# Designing a nanobody against a Brevibacillus DUF1934 protein

The surface our nanobody covers is mostly beta strand, mixing hydrophobic side chains with polar and charged ones, and bordered by a loop rich in aromatic residues. It belongs to a DUF1934 domain-containing protein from Brevibacillus.

Target sequence: MQDVLLDLHSKQRSGGQLEEVTQRYHSKAVAKPSGWFFSYHESIGDVGEVRTVLKISDAEVTILRQGSLEMKQRFQSGVSTESIYHSPFGRFRMKVHTRRMQVTKEGNRPTAVDISYQLWLNDAYVGEVDLAFQLDWR

Starting nanobody: EVQLVESGGGLVQPGGSLRLSCAASGYLLSGKIVGWYRQAPGKGREFVAAIFDESNKNYADSVKGRFTISRDNSKNTVYLQMNSLRAEDTAVYYCAAERGVANPAFYWGQGTQVTVSS

The predicted pose of the binder on its target:
Amino acid sequence: MQDVLLDLHSKQRSGGQLEEVTQRYHSKAVAKPSGWFFSYHESIGDVGEVRTVLKISDAEVTILRQGSLEMKQRFQSGVSTESIYHSPFGRFRMKVHTRRMQVTKEGNRPTAVDISYQLWLNDAYVGEVDLAFQLDWR
Amino acid sequence: EVQLVESGGGLVQPGGSLRLSCAASGYLLSGKIVGWYRQAPGKGREFVAAIFDESNKNYADSVKGRFTISRDNSKNTVYLQMNSLRAEDTAVYYCAAERGVANPAFYWGQGTQVTVSS
């Protein structure tokens, strides 16, 4: 496993209001035949601890969170995916439509992921989300 | 600056009712998940109820049928109507609002005390 600094910048636009969040994580990176896996821990305020895996492959990016909340988001350009979000406030059916996903590499190692998607919970539209991951391999 | 301000707590007899309010400033609650947690002395925070919209409400089993969550978007406020109160409902009640789903974060209020006692 290799230590990689992971910066996450998210923007969520809902009801004409923009929320931005920036976080930095120390991740452990592993290469597998199916892609690169980045594991890190998130502390979410008074909610608790979450263990997170970011999986990056050529055609697909997945974020899996487990702990005080549980969610799985799968991103593939032009594709809608569905999952169950076990939030601190209960269970929601989550739909994600990926407008755009781009993985930036140096050699065979990803250095950035940019995702733009639309979000629904229980069939109700939430808004637009931009995610930007920066991966500093040292 | 975002603030969630709870009000409506107080002392009430068993079987009585209270209505809690959570008013937001600097943040629009419309289209967001908003809910209530409570914390009794010596215990961790416990989920009580949440609302996304009128068709999407969640309740803890311990409060189902007694508590009702609602939202008034014109006042940027969420309510918790608490009926048939019991001693075990005694706690500080905290309002919380989702800030983002993709990078999960929440705003929390300061809490309001509810005491159910004879």

Every structure and binding outcome here is computed, and nothing is measured. Numbering runs sequentially along each chain, without an antibody scheme. Each variant makes replacements in the nanobody and is compared with the incumbent, the best design so far.

At the outset, binder CDR1 lies by target Gln17, CDR2 meets target Phe92 and Leu121, and CDR3 reaches across the strands. Framework residues help surround target Phe89.

## p.Ile33Phe, p.Gly35Phe, p.Val101Ile, p.Phe106Val

With these replacements in place, predicted binding is weaker than the incumbent's. In CDR3, Ile101 adds packing against target Met71 and Met94, but the smaller Val106 gives up target Ile44, Val47 and Pro88. Binder Phe35 reaches target Phe89 while binder Phe33, Phe47 and Ala50 lose it, so the new bulk may displace useful packing.

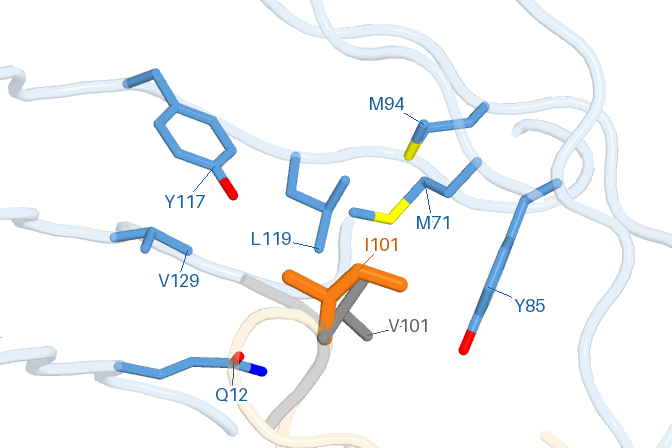
Here is p.Val101Ile near target Met71, Tyr85 and Met94, with the old side chain gray, the new one orange and target residues blue. In every panel, a dashed line is a polar contact in that particular model; the discussion ignores those that don't recur across predictions.

## p.Phe52Leu

In silico, this variant's affinity improves, and it becomes the incumbent. In CDR2, leucine keeps the phenylalanine's contacts with target Phe92 and Leu121 but drops Ala124 and Val126. Those losses don't explain a gain; perhaps the smaller side chain fits more comfortably.

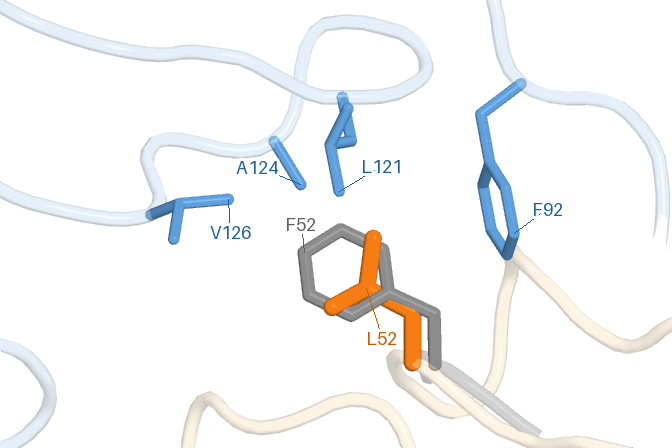
We see p.Phe52Leu beside target Phe92, Leu121, Ala124 and Val126.

## p.Gly35Arg, p.Asp53Glu, p.Gly100Asp

Here the predicted affinity is severely compromised. The original residues only graze target Phe89, Ala124 and Gln12, respectively. The variant cannot be placed reliably on the target, so we have no new contacts to read. Putting charges where glycines sat is one possible cause.

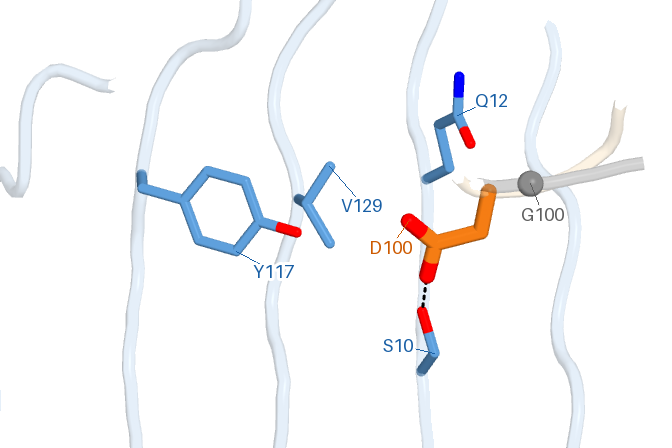
This shows p.Gly100Asp with target Ser10 and Gln12.

## p.Ile33Leu, p.Asn56Thr, p.Val101Phe, p.Pro104Tyr

Modelled binding by this variant trails the incumbent's by a wide margin. The new CDR3 aromatics add contacts: Phe101 with target Met94, and Tyr104 with target Met71 and Arg65. But binder Leu33 loses target Leu121, and the hydrogen bonds from binder positions 56 and 107 to target Asn122 and Glu19 disappear. Larger rings and a missing proline may distort CDR3.

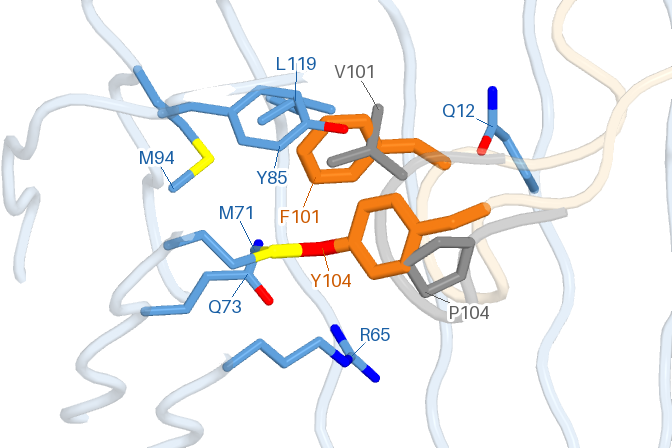
Both p.Val101Phe and p.Pro104Tyr appear near target Arg65, Met71 and Met94.

## p.Gly26Met, p.Tyr27Ser, p.Ser30Thr, p.Leu52Ile

Binding after these replacements is predicted to be weaker. Binder Ile52 packs as leucine does, and Thr30 reaches target Gly15. However, Met26 finds no lasting partner, and Ser27 gives up the tyrosine's packing on target Gln17 and Glu19. The salt bridge to that glutamate passes from binder Arg99 to Lys32, suggesting a rearranged edge.

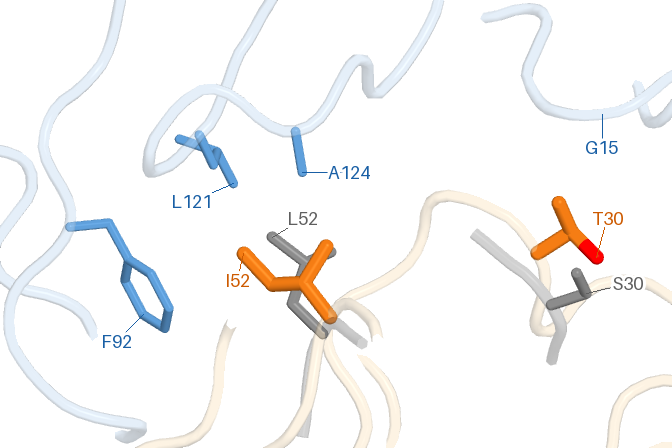
We see p.Leu52Ile and p.Ser30Thr with target Gly15, Phe92 and Leu121.

## p.Asn103Met

With methionine in place, predicted binding is about the same, and the incumbent stays. This CDR3 position already touches target Leu8 and Val21, and the longer chain adds Ser10, Gln23 and Tyr25. More contact brings no evident benefit.

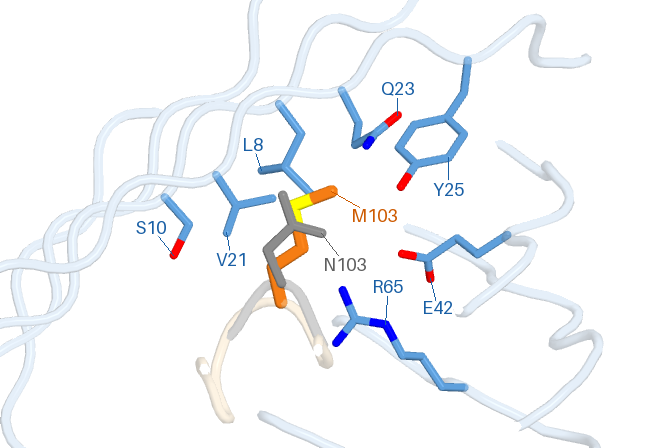
Here p.Asn103Met lies near target Leu8, Val21 and Tyr25.

## p.Leu28Pro, p.Ile33Leu, p.Glu98Leu

In silico, affinity improves over the incumbent's, and we carry all three forward. In CDR3, Glu98 only brushes target Phe89, whereas Leu98 packs against it, plausibly a better neighbour for a ring than a charge is. Binder Pro28 retains packing on target Gln17 without the backbone hydrogen bond, and Leu33 loses target Leu121. We cannot apportion the credit.

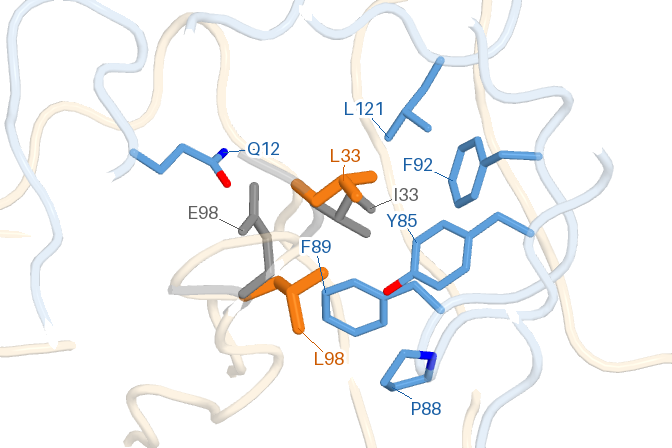
This shows p.Ile33Leu and p.Glu98Leu around target Phe89 and Phe92.

## p.Arg99Ile, p.Gly100Asp, p.Asn103Leu, p.Tyr107Ser

The computed affinity is compromised. Binder Asp100 gains a hydrogen bond to target Ser10, and Leu103 packs more widely. But target Glu19 loses its salt bridge from binder Arg99 and its hydrogen bond from Tyr107. Isoleucine cannot balance that charge, and serine is probably too short to reach it.

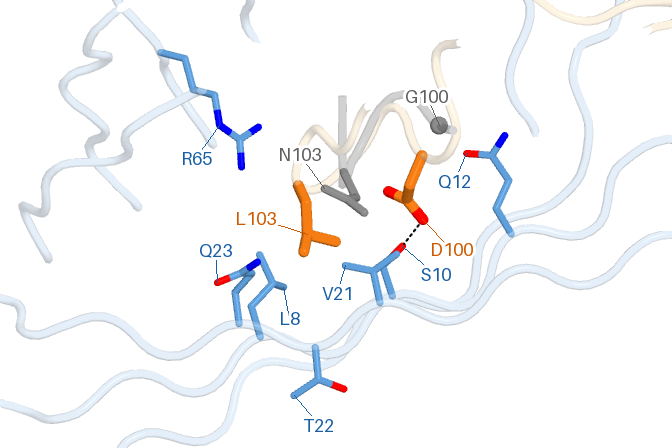
Both p.Asn103Leu and p.Gly100Asp appear with target Leu8, Ser10 and Val21.

## p.Gly26Pro, p.Arg99Tyr, p.Pro104Ala

Predicted binding falls far behind the incumbent's. Binder Tyr99 offers target Glu19 packing instead of a salt bridge, and Ala104 scarcely reaches target Ile44 and Leu69, against which the proline rests. Binder Pro26 makes no stable contact.

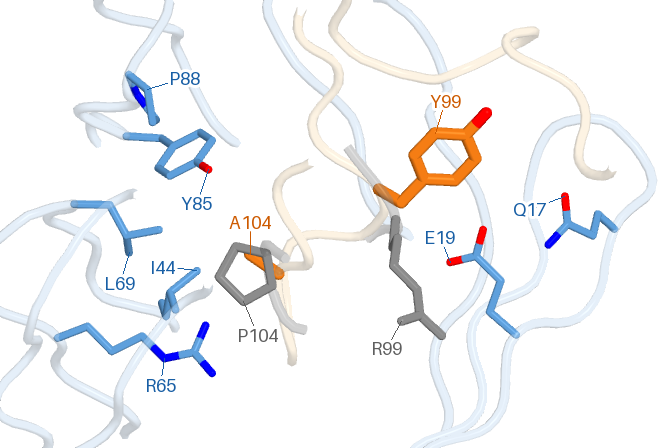
We see p.Pro104Ala and p.Arg99Tyr with target Glu19, Ile44 and Leu69.

## p.Arg99Tyr

Binding after this replacement alone is predicted to be much weaker. The arginine's salt bridge to target Glu19 goes, and binder Tyr107 also loses that glutamate. Binder Lys32 forms a salt bridge there instead, without rescuing the result. I infer that Arg99 both pairs the charge and helps organize its neighbours.

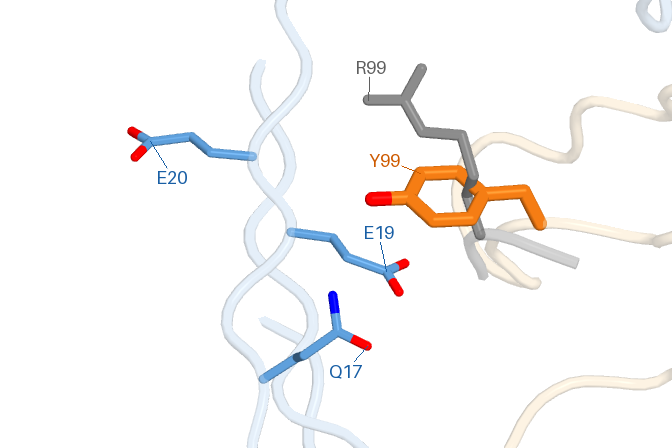
Here is p.Arg99Tyr beside target Gln17, Glu19 and Glu20.

## p.Lys32Asn, p.Leu52Phe, p.Asn58Gln, p.Tyr107Asn

With these in place, modelled binding is far weaker than the incumbent's. The shorter Asn32 and Asn107 abandon target Ser14, Gln17 and Glu19, which may be the main cost. In CDR2, Phe52 adds target Ala124, and Gln58 moves its hydrogen bond from the target backbone at Phe89 to Arg91.

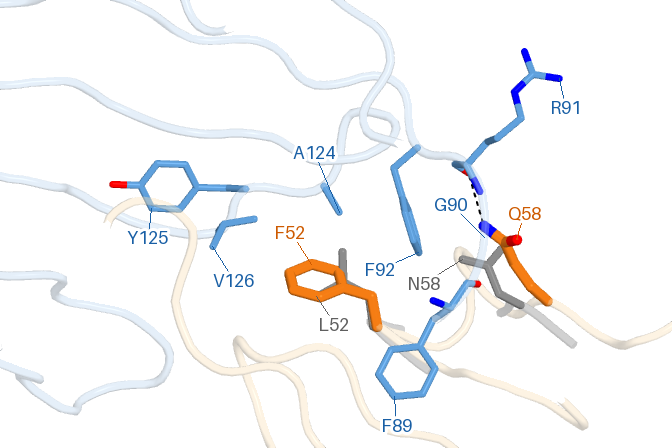
This shows p.Asn58Gln and p.Leu52Phe near target Arg91, Phe92 and Val126.

## p.Ala102Asn

In silico, affinity is on par with the incumbent's, so we keep alanine. Asparagine preserves this CDR3 position's backbone hydrogen bond to target Arg65, adds hydrogen bonds to target Gln73 and Tyr117, and packs against Leu131. The cost of stripping water from the amide may offset those gains.

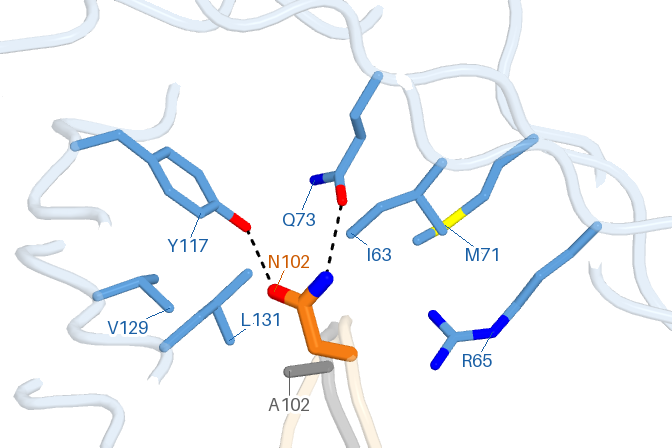
Here p.Ala102Asn sits among target Arg65, Gln73, Tyr117 and Leu131.

## p.Tyr27His, p.Val34Tyr, p.Ala50Arg, p.Asn56Phe

The predicted affinity is badly compromised. Binder Arg50 hydrogen-bonds to the backbone of target Phe89, but loses the alanine's packing there, while binder Phe47 and Asn58 lose their hold on that residue. Binder Phe56 trades a hydrogen bond to target Asn122 for packing. A long, charged side chain may crowd this aromatic site.

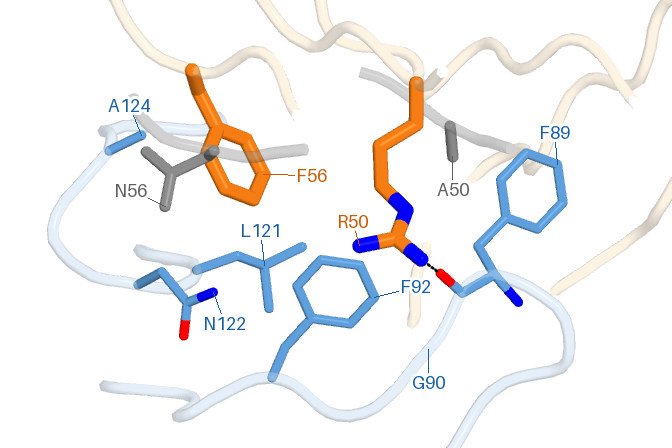
We see p.Asn56Phe and p.Ala50Arg with target Phe89, Phe92 and Asn122.

## p.Leu33Tyr, p.Ala96Asp, p.Phe106Glu, p.Tyr107Phe

Computed binding trails the incumbent's by a long way, and the nanobody shifts on the target. Binder Asp96 puts a charge against target Phe89, while Tyr33 and Glu106 lose that ring. Binder Phe107, lacking the hydroxyl, leaves target Glu19. Acids probably suit this hydrophobic patch poorly.

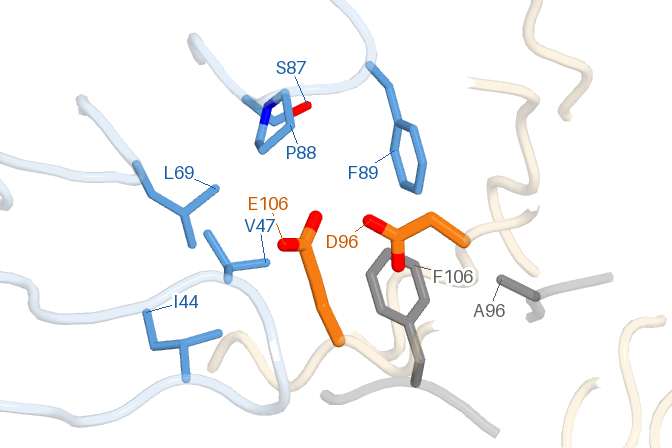
Both p.Phe106Glu and p.Ala96Asp appear near target Ile44, Val47 and Phe89.

## p.Gly31Asn, p.Asp53Thr, p.Asn56Val, p.Ala102Asn

Binding after these replacements is predicted to be stronger, giving us a new incumbent. In CDR1, where glycine makes only glancing contact, Asn31 packs against target Ser14, Gly15 and Val126 and hydrogen-bonds to the backbone of Tyr125. Binder Val56 exchanges a hydrogen bond to target Asn122 for packing there and on Phe92, while Thr53 stays peripheral. Binder Asn102 repeats its earlier contacts; since it is neutral alone, the gain probably needs the others.

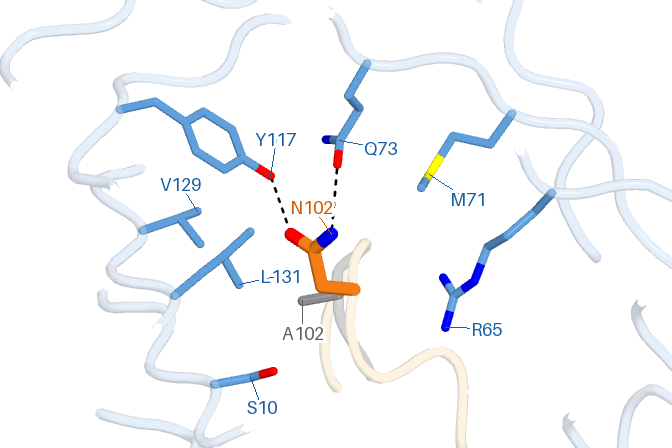
This shows p.Ala102Asn with target Arg65, Gln73 and Tyr117.

## p.Leu33Phe, p.Asn58Phe, p.Leu98Ile, p.Tyr107Arg

With these in place, predicted binding is much weaker than the incumbent's. Binder Phe33 and Ile98 keep their partners, but Phe58 cannot make the asparagine's hydrogen bonds to the target backbone at Phe89 and Arg91. Binder Arg107 fails to engage target Glu19 despite its complementary charge, and binder Asn31 loses most of its hold.

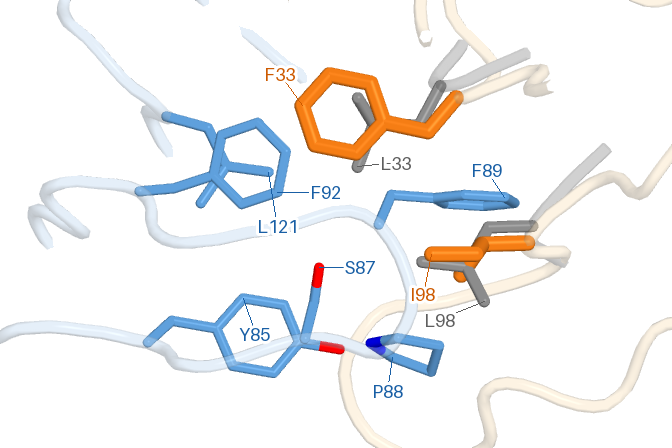
We see p.Leu33Phe and p.Leu98Ile around target Phe89, Phe92 and Leu121.

## The resulting design and what this target wants

Our best design combines p.Leu28Pro, p.Gly31Asn, p.Ile33Leu, p.Phe52Leu, p.Asp53Thr, p.Asn56Val, p.Glu98Leu and p.Ala102Asn. Its interface is modelled with confidence, and its predicted binding is far better than at the start.

Its sequence: EVQLVESGGGLVQPGGSLRLSCAASGYPLSNKLVGWYRQAPGKGREFVAAILTESVKNYADSVKGRFTISRDNSKNTVYLQMNSLRAEDTAVYYCAALRGVNNPAFYWGQGTQVTVSS

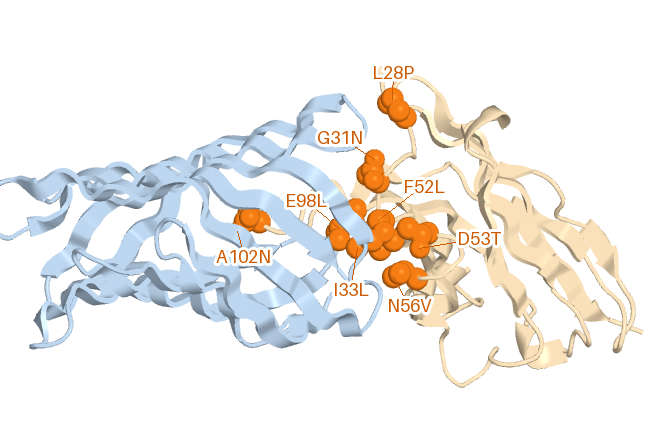
The whole complex shows the target in pale blue, the binder in pale orange and side chains that differ from the start as orange spheres.

So what do the predictions favor? Around target Phe89, Phe92 and Leu121, they favor moderate hydrophobic side chains at binder positions 33, 52, 56 and 98, alongside small Ala50 and Ala96 and aromatic Phe47 and Phe106. Binder Val101 and Pro104 cover the neighbouring strands and loop.

They also favor specific polar partners: binder Arg99 and Tyr107 for target Glu19, Asn31 and Lys32 near target Ser14, and Asn58 for the backbone of the target's aromatic loop. Only the preferences for Leu52 and Arg99 rest on single replacements; the others are inferred from combinations and contacts.

The predictions argue against charge or excess bulk around target Phe89, and against stripping target Glu19 of its partners. At binder positions 102 and 103, extra contacts alone bring no predicted gain.